Q: The target is sporulation protein YabP from Polycladospora coralii: MIEEEMKTTTHEIVMTNRNVMEVSGVISVESFDSEEFLLQTDYGYLGIRGQDLHIQNLDLEEGRVSIEGHILDISYLDIQTPRAEKAKGLLGRLFK

The starting antibody Fv, numbered sequentially along each chain, is: VH: EVQLQESGPSLVKPSQTLSLTCSVTGVSLRTYIWNWIRKFPGNKFEYMGYIIHNDNAEYNPSLKSRISFTRDTSKNQFYLKLNSVTTEDTATYYCAIIQKGIWGAGTTVTVSS VL: DVVMTQSPVSLPVSLGDQASISCRSSQSLLSGSGYNDLHWFLQKPGQSPKLLIYKASNRASGVPDRFSGSGSGTDFTFKISRVEAEDLGVYFCFQGLKMPYTFGGGTKLEIK

Folding the sequences together gives this model.
């Protein structure tokens, strides 16, 4: 199977060699480009910055995303702003 | 059960824009990356790119100047637009969740005068 | 682009024979997570592709155990231990590691 069972509520980040990042507990991919991802997770918004980033796999029934590229920075964003999806300037908002 | 179904014209004239629809049932568009793939005569597949629910997309660089994907979450559909077609765009077009092995039945598009 | 080379192009068999198909990639398909992002599909005439093997060696749900895959890096093999009539069609390897994702040229499994 490409995927094995399971419903999980666990939020984990597994990064391998700074070139693959697997995240569980993902509610949505809010935005991405080759340099930046913004994920909504069960434990807050997660910003990921890097080079040549892309989605390797996405399954939001299981709450999982895999990102490949060169990872530079990973930050949780506890910002009380009017909805991240309304803000402009993904790069300018996540890592100003 | 998740099902995908392609729809659109079977014949398009050169220089026109090809527009295709993938209708999704059994799962929300927010769940996966949504792929377009085409198969040319002679059994050659070409991956065209993907879109996710918020309109972010990534395209095959060979098509990037001519292709765009959009979606309509209220209809649970996503779309392919390919501009300036030539006879070399004649193919069977598939929408798919490749990672799950789920493909639509395919729709054959012939580009001819 | 990662070039995927399949051999043979055509594989004539008798029912009950073992079949073996090779796929070679121009770049390593070993992901940073330690798995190979190489997959095998079967397309029968008039049908859409069907996933058989994912991540080089894992059978997809409902796929009989006579189908297997192996290999790592750039060299991969797909095998059918005893060919049945329902196995006839065109087999494709596919890499999902580097955009644009690419398919092999296909191997037609047909009766001698």
């Amino acid at each position: 199977m490409i995927e094995e069972e399971m419903k999980t509520t666990t939020h984990e980040i597994v990064m391998t060699n700074r070139n693959v990042m697997e995240v569980s507990g993902v509610i949505s991919v809010e935005s991405f480009d080759s340099e930046e991802f913004l994920l909504q997770t069960d434990y807050g918004y997660l910003g990921i910055r890097g080079q040549d980033l892309h989605i390797q796999n996405l399954d939001l029934e299981e709450g999982r995303v895999s990102i490949e590229g060169h990872i530079l920075d990973i930050s949780y964003l506890d910002i009380q702003t009017p909805r991240a999806e309304k803000a402009k300037g993904l790069l300018g908002r996540l890592f100003k | 059960e998740v099902q995908l179904q392609e729809s659109g014209p079977s014949l398009v004239k050169p220089s026109q824009t090809l527009s295709l629809t993938c209708s999704v049932t059994g799962v929300s568009l927010r769940t996966y990356i949504w792929n377009w793939i085409r198969k040319f005569p002679g059994n050659k597949f070409e991956y065209m790119g993907y879109i996710i629910h918020n309109d972010n997309a990534e395209y095959n660089p060979s098509l990037k100047s001519r292709i765009s994907f959009t979606r309509d979450t209220s209809k649970n559909q996503f779309y392919l637009k390919l501009n300036s077609v030539t006879t070399e765009d004649t193919a069977t077009y598939y929408c798919a969740i490749i990672q799950k092995g789920i493909w639509g039945a395919g729709t054959t598009v012939t580009v001819s005068s | 682009d990662v070039v995927m080379t399949q051999s043979p192009v055509s594989l004539p068999v008798s029912l009950g024979d073992q079949a073996s198909i090779s796929c070679r990639s121009s770049q390593s398909l070993l992901s940073g997570s330690g798995y190979n992002d190489l997959h095998w599909f079967l397309q029968k005439p008039g049908q859409s592709p069907k996933l058989l093997i994912y991540k080089a060696s894992n059978r997809a749900s409902g796929v009989p155990d006579r189908f297997s895959g192996s290999g790592s890096g750039t060299d991969f093999t797909f095998k059918i231990s005893r060919v049945e009539a329902e196995d006839l069609g065109v087999y494709f390897c596919f890499q999902g590691l580097k955009m644009p994702y690419t398919f092999g040229g296909g191997t037609k499994l047909e009766i001698k």

A: All structures and outcomes here come from computation, and none is measured experimentally.

Q: What do heavy H53->Q and light Y35->Q do together?

A: Heavy H53 grazes target S28 and V29, and light Y35 grazes target Q56. The mutant is less likely to bind, by the model, and has no reliable pose to show why.

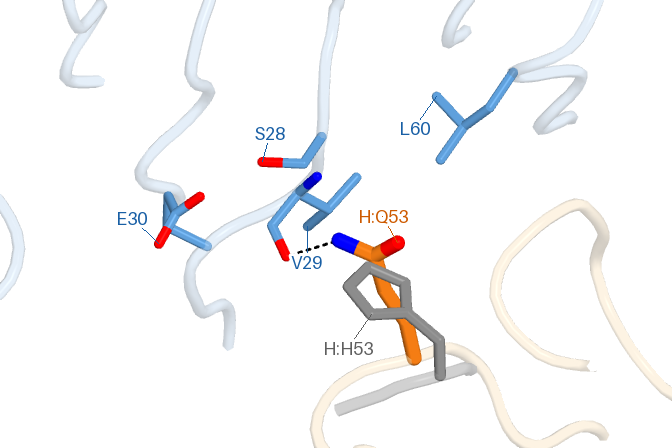
Heavy H53->Q near target S28, V29, E30 and L60, with the old side chain gray, the new one orange and target residues blue. Dashes in these pictures mark polar contacts in a single prediction; the text follows the consensus of the predictions, so the two can differ.

Q: And heavy H53->Q alone?

A: Replacing only the histidine beside target S28 and V29 is also predicted to diminish binding. The pose is again uncertain, but this substitution evidently costs something by itself.

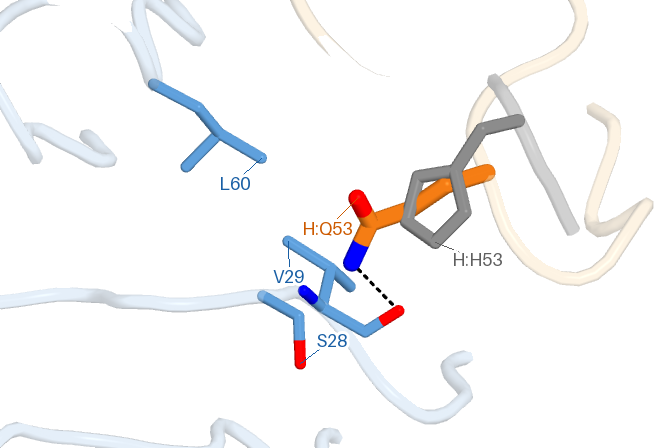
Heavy H53->Q beside target S28, V29 and L60.

Q: What about light G32->L?

A: The glycine only skims target T16, N17, N19 and V20. Leucine is predicted to boost binding, so this mutant becomes the parent sequence. Light L32 rests against target N19 and E68, and its backbone hydrogen-bonds to E68, suggesting that it fills space glycine leaves empty.

Elsewhere, heavy I52 gains contact with target L58, while heavy H53 settles against target S28 and hydrogen-bonds to the V29 backbone. Heavy Y50 and Q99 lose their respective contacts with target I55 and N57.

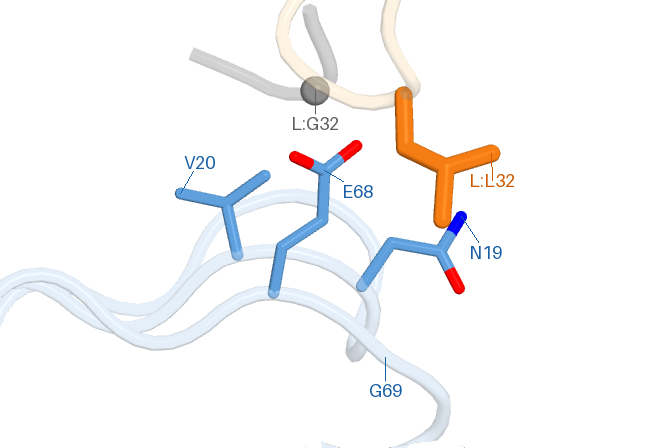
Light G32->L with target N19, V20, E68 and G69.

Q: How does light D37->M fare?

A: The aspartate has no lasting contact with the target, yet the mutant underperforms in silico. With no dependable pose, contacts offer no explanation.

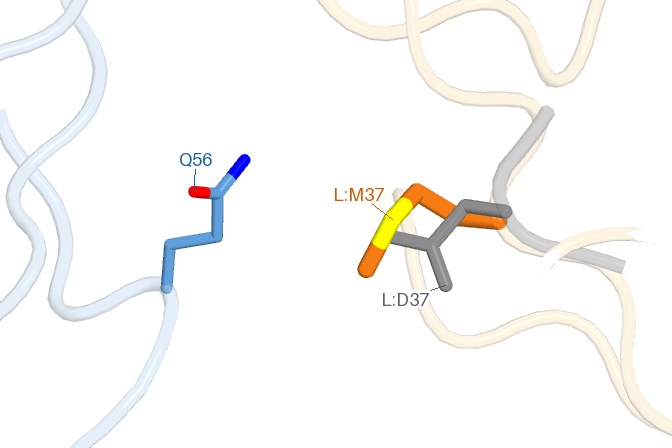
Light D37->M near target Q56.

Q: What happens with heavy H53->N plus light L32->R?

A: Heavy H53 lies against target S28 and V29, bonding to the latter's backbone, while light L32 meets target N19 and E68. Predicted binding is much weaker. The model cannot place the mutant reliably, and the pair alone leaves the cause open.

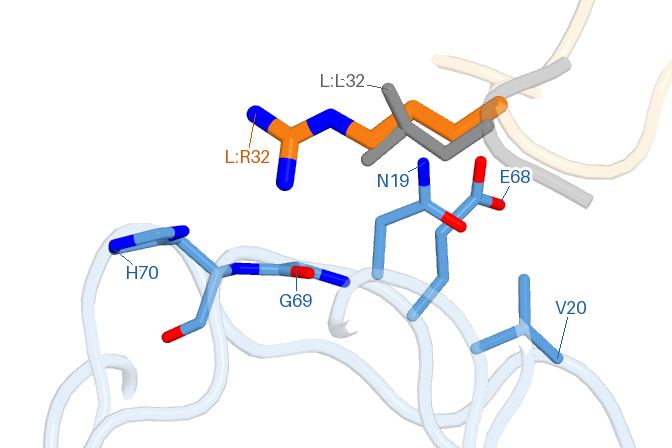
Light L32->R among target N19, V20, E68, G69 and H70.

Q: And heavy H53->N by itself?

A: This replaces the same histidine at target S28 and V29, and the calculation strongly disfavors it. No trustworthy pose emerges, though asparagine may be too small and polar to replace the ring's packing. Since this substitution suffices for a large loss, light R32 cannot be judged from the previous mutant.

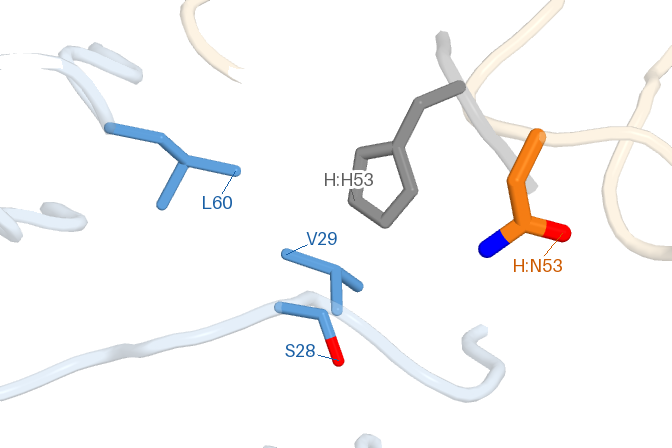
Heavy H53->N beside target S28, V29 and L60.

Q: What about heavy Y32->T with light L32->D?

A: The tyrosine leans on target D59 and hydrogen-bonds to E61, and the leucine contacts target N19 and E68. By the model, this mutant is far less likely to bind, and its pose is unresolved. Aspartate might repel target E68, or threonine might fall short of the tyrosine's partners.

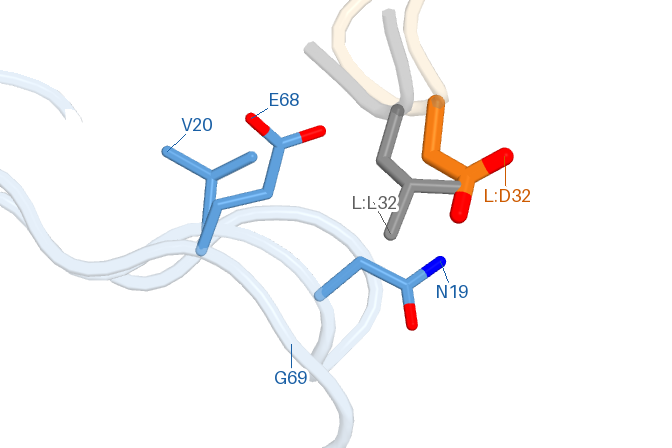
Light L32->D laid onto the parent's pose, with target N19, V20, E68 and G69.

Q: How about heavy H53->L and light L32->I?

A: The histidine engages target S28 and V29, and the leucine target N19 and E68. The pair underperforms badly in silico, without a credible pose. Both new side chains are hydrophobic, so that property alone seems insufficient, but their effects cannot be separated.

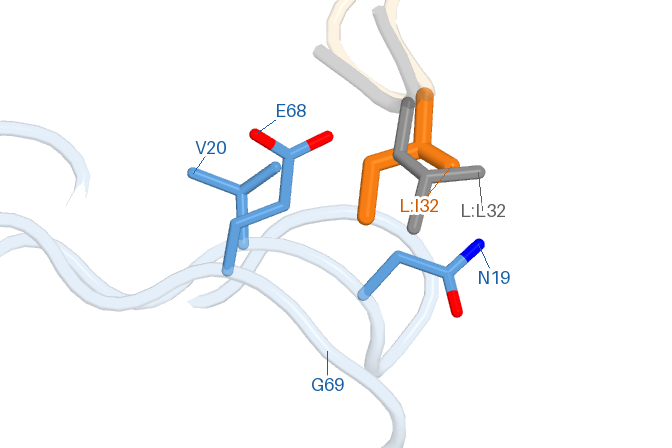
Light L32->I laid onto the parent's pose, with target N19, V20, E68 and G69.

Q: What comes of heavy I33->F with light S33->Y?

A: Heavy I33 sits against target I55, N57 and L58, and light S33 hydrogen-bonds to target Q56. Predicted binding is far weaker. Two added rings could crowd the interface, although there is no firm pose to confirm it.

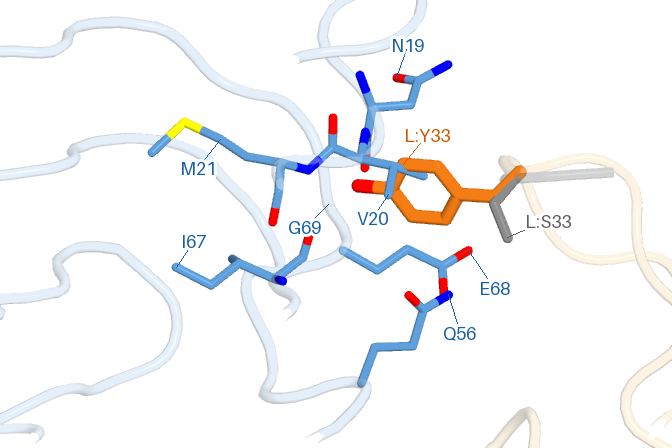
Light S33->Y laid onto the parent's pose, with target N19, V20, Q56 and E68.

Q: And heavy T31->S with heavy I33->M?

A: The threonine touches target E61 and shares a backbone-to-backbone hydrogen bond with L60, while the isoleucine covers target I55, N57 and L58. The calculation favors this mutant, and both substitutions enter the parent sequence.

Those contacts persist, and serine adds a hydrogen bond to target E61. The pose shifts, bringing heavy V27 and Y32 against E61 too, while light S33 and Y35 lose hydrogen bonds to target Q56. A smaller hydroxyl side chain and a flexible methionine may let the loop settle closer, but neither earns the credit alone.

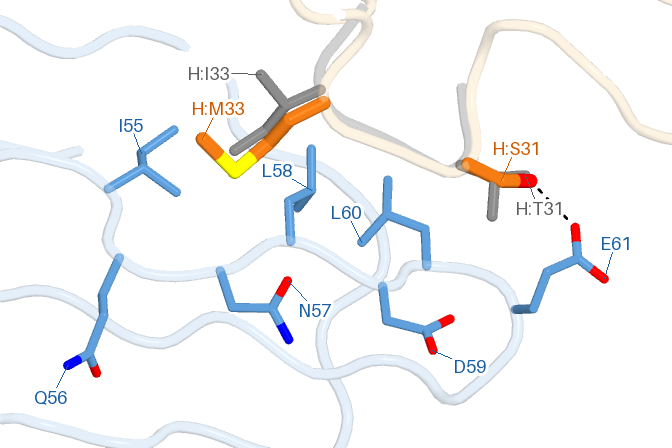
Heavy T31->S and I33->M along target I55 through E61.

Q: What does heavy Y32->R do?

A: The tyrosine now lies against target D59 and E61. Arginine is predicted to diminish binding, even though it forms salt bridges with both. Heavy H53 gains contact with target L60 and light Y35 bonds to target Q56, but heavy S31 loses its hydrogen bond to E61 and heavy K100 its salt bridge to D59. Arginine may simply compete for acidic groups that already have partners.

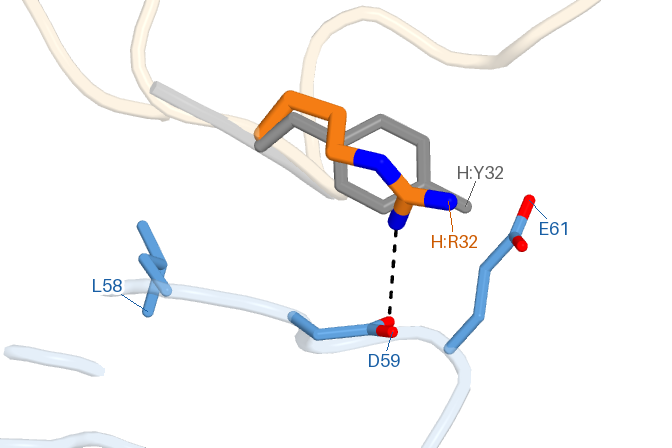
Heavy Y32->R with target L58, D59 and E61.

Q: What about heavy S31->H?

A: Serine hydrogen-bonds to target E61 and, through its backbone, to L60. Histidine is disfavored by the calculation. It keeps the backbone bond and touches both residues, but makes no hydrogen bond to E61. Heavy Y32 picks one up, yet both it and heavy V27 stop packing against that glutamate. The larger ring probably disturbs the close fit there.

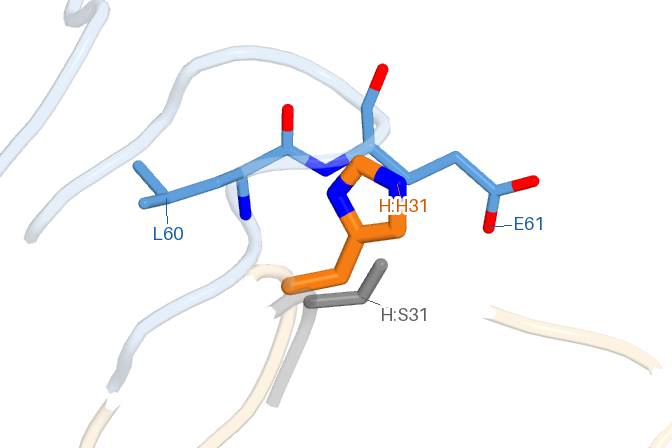
Heavy S31->H beside target L60 and E61.

Q: How do heavy Y32->F and heavy K100->N fare?

A: The tyrosine contacts target D59 and E61, and the lysine forms a salt bridge with D59. This mutant is much less likely to bind, by the model. Phenylalanine retains only D59 and asparagine finds no steady partner, although heavy Q99 gains a hydrogen bond to the target L58 backbone. Removing both a hydroxyl and a positive charge plausibly suits this acidic patch poorly.

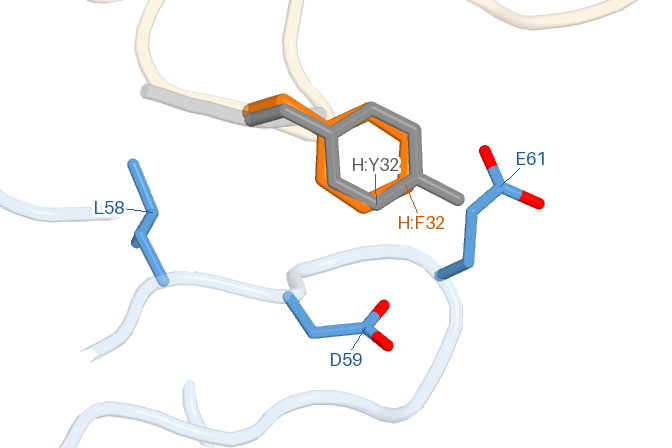
Heavy Y32->F with target L58, D59 and E61.

Q: And heavy H53->V with heavy N56->L?

A: The histidine contacts target S28 and V29, and the asparagine target F32, each also hydrogen-bonding to the target's backbone. The mutant outperforms in silico and becomes the parent sequence.

Valine nestles against target V29 and L60, and leucine spans target V29, S31 and F32. In the shifted pose, heavy N54 trades a hydrogen bond to the target E30 backbone for one to S28, and light Y35 packs against and bonds to target Q56. Heavy M33 loses target N57, and heavy I52 loses target I55. Burying the nonpolar surface around target V29 may outweigh the lost bonds, though each substitution's share is unknown.

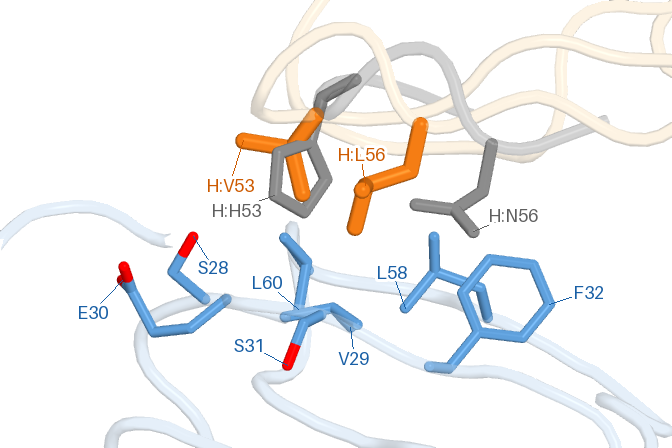
Heavy H53->V and N56->L with target S28 through F32, L58 and L60.

Q: What happens with light G96->L?

A: The glycine makes no consistent target contact. With leucine, predicted binding is stronger, and it joins the parent sequence. It has no steady target contact either, but heavy M33 regains target N57 and light L32 reaches target V20, while light Y35 stops packing against target Q56. The effect is presumably indirect, perhaps through loop shape.

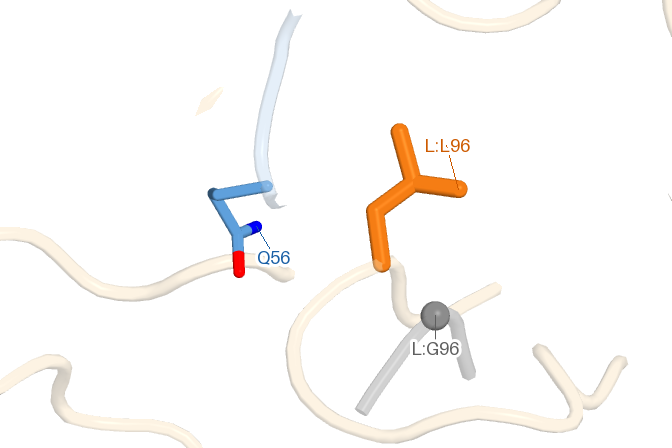
Light G96->L near target Q56.

Q: How about light S33->V with light D37->L?

A: The serine brushes target V20 and E22, and the aspartate has no stable target partner. The pair is predicted to diminish binding sharply. Yet valine meets target T16 and V20, leucine grazes target Q56, and heavy K100 gains a salt bridge to target D59. These contacts do not explain the loss. Since light D37->M also underperforms, the aspartate may support the antibody's own structure.

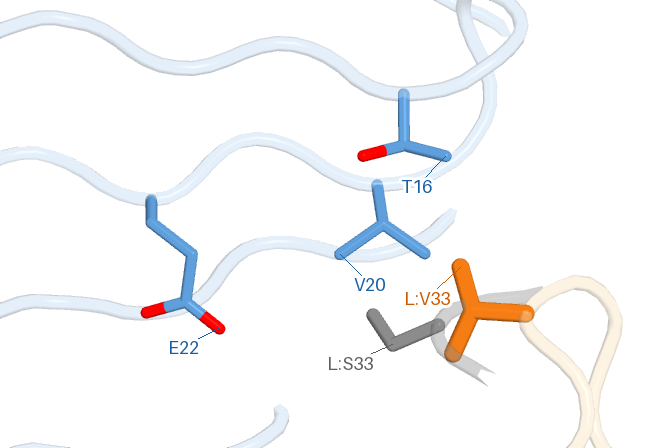
Light S33->V with target T16, V20 and E22.

Q: What do heavy R30->L and light L96->Y do?

A: The arginine hydrogen-bonds to the target I27 backbone, while light L96 lacks a steady target contact. The calculation disfavors this mutant. Heavy L30 only skims target L60, and light Y96 target Q56. Heavy Q99 and light L32 gain backbone-mediated hydrogen bonds with target Q56 and E68 respectively, but heavy M33 loses target N57 and light L32 loses target V20. The missing arginine bond may contribute, though neither substitution is isolated.

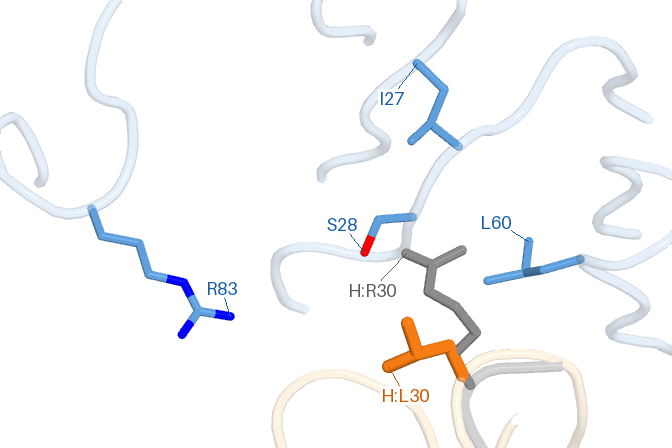
Heavy R30->L with target I27, S28, L60 and R83.

Q: And light Y35->D?

A: The tyrosine makes only glancing contact with target Q56. Predicted binding is about the same, and the parent sequence stays. Aspartate finds no regular partner, and light L32 loses target V20. Light position 35 appears to contribute little in this pose.

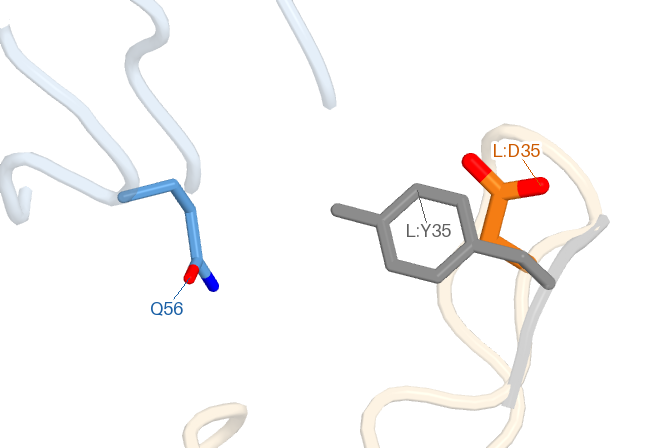
Light Y35->D near target Q56.

Q: Which design comes out best overall?

A: It carries heavy T31->S, I33->M, H53->V and N56->L, with light G32->L and G96->L. Its predicted binding is far stronger than the starting design's, with moderate confidence in the modelled interface.

Its sequence is: VH: EVQLQESGPSLVKPSQTLSLTCSVTGVSLRSYMWNWIRKFPGNKFEYMGYIIVNDLAEYNPSLKSRISFTRDTSKNQFYLKLNSVTTEDTATYYCAIIQKGIWGAGTTVTVSS VL: DVVMTQSPVSLPVSLGDQASISCRSSQSLLSLSGYNDLHWFLQKPGQSPKLLIYKASNRASGVPDRFSGSGSGTDFTFKISRVEAEDLGVYFCFQLLKMPYTFGGGTKLEIK

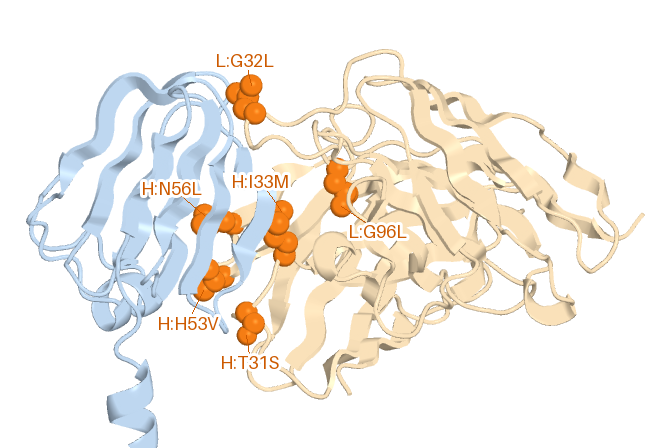
The whole final complex, with the target pale blue, the antibody pale orange and side chains that differ from the start as orange spheres.

Q: What does this target want from a binder?

A: The predictions favor an interface carried mainly by the heavy chain. Target V29, F32, I55, L58 and L60 take nonpolar or aromatic side chains, supplied by heavy M33, Y50, I52, V53 and L56. Beside them, heavy R30 and N54 provide hydrogen bonds along target I27 to V29. The acidic patch at target D59 and E61 suits a small hydroxyl side chain at heavy 31 and tyrosine at heavy 32, supported by heavy V27. On the light chain, leucine is favored at 32, against target N19 and V20, and at 96, apparently indirectly.

The predictions argue against amides at heavy 53, histidine at heavy 31, arginine at heavy 32 and hydrophobic replacements for light D37. Paired substitutions also suggest caution with charge at light 32, rings at position 33 of either chain, and removal of heavy R30 or K100.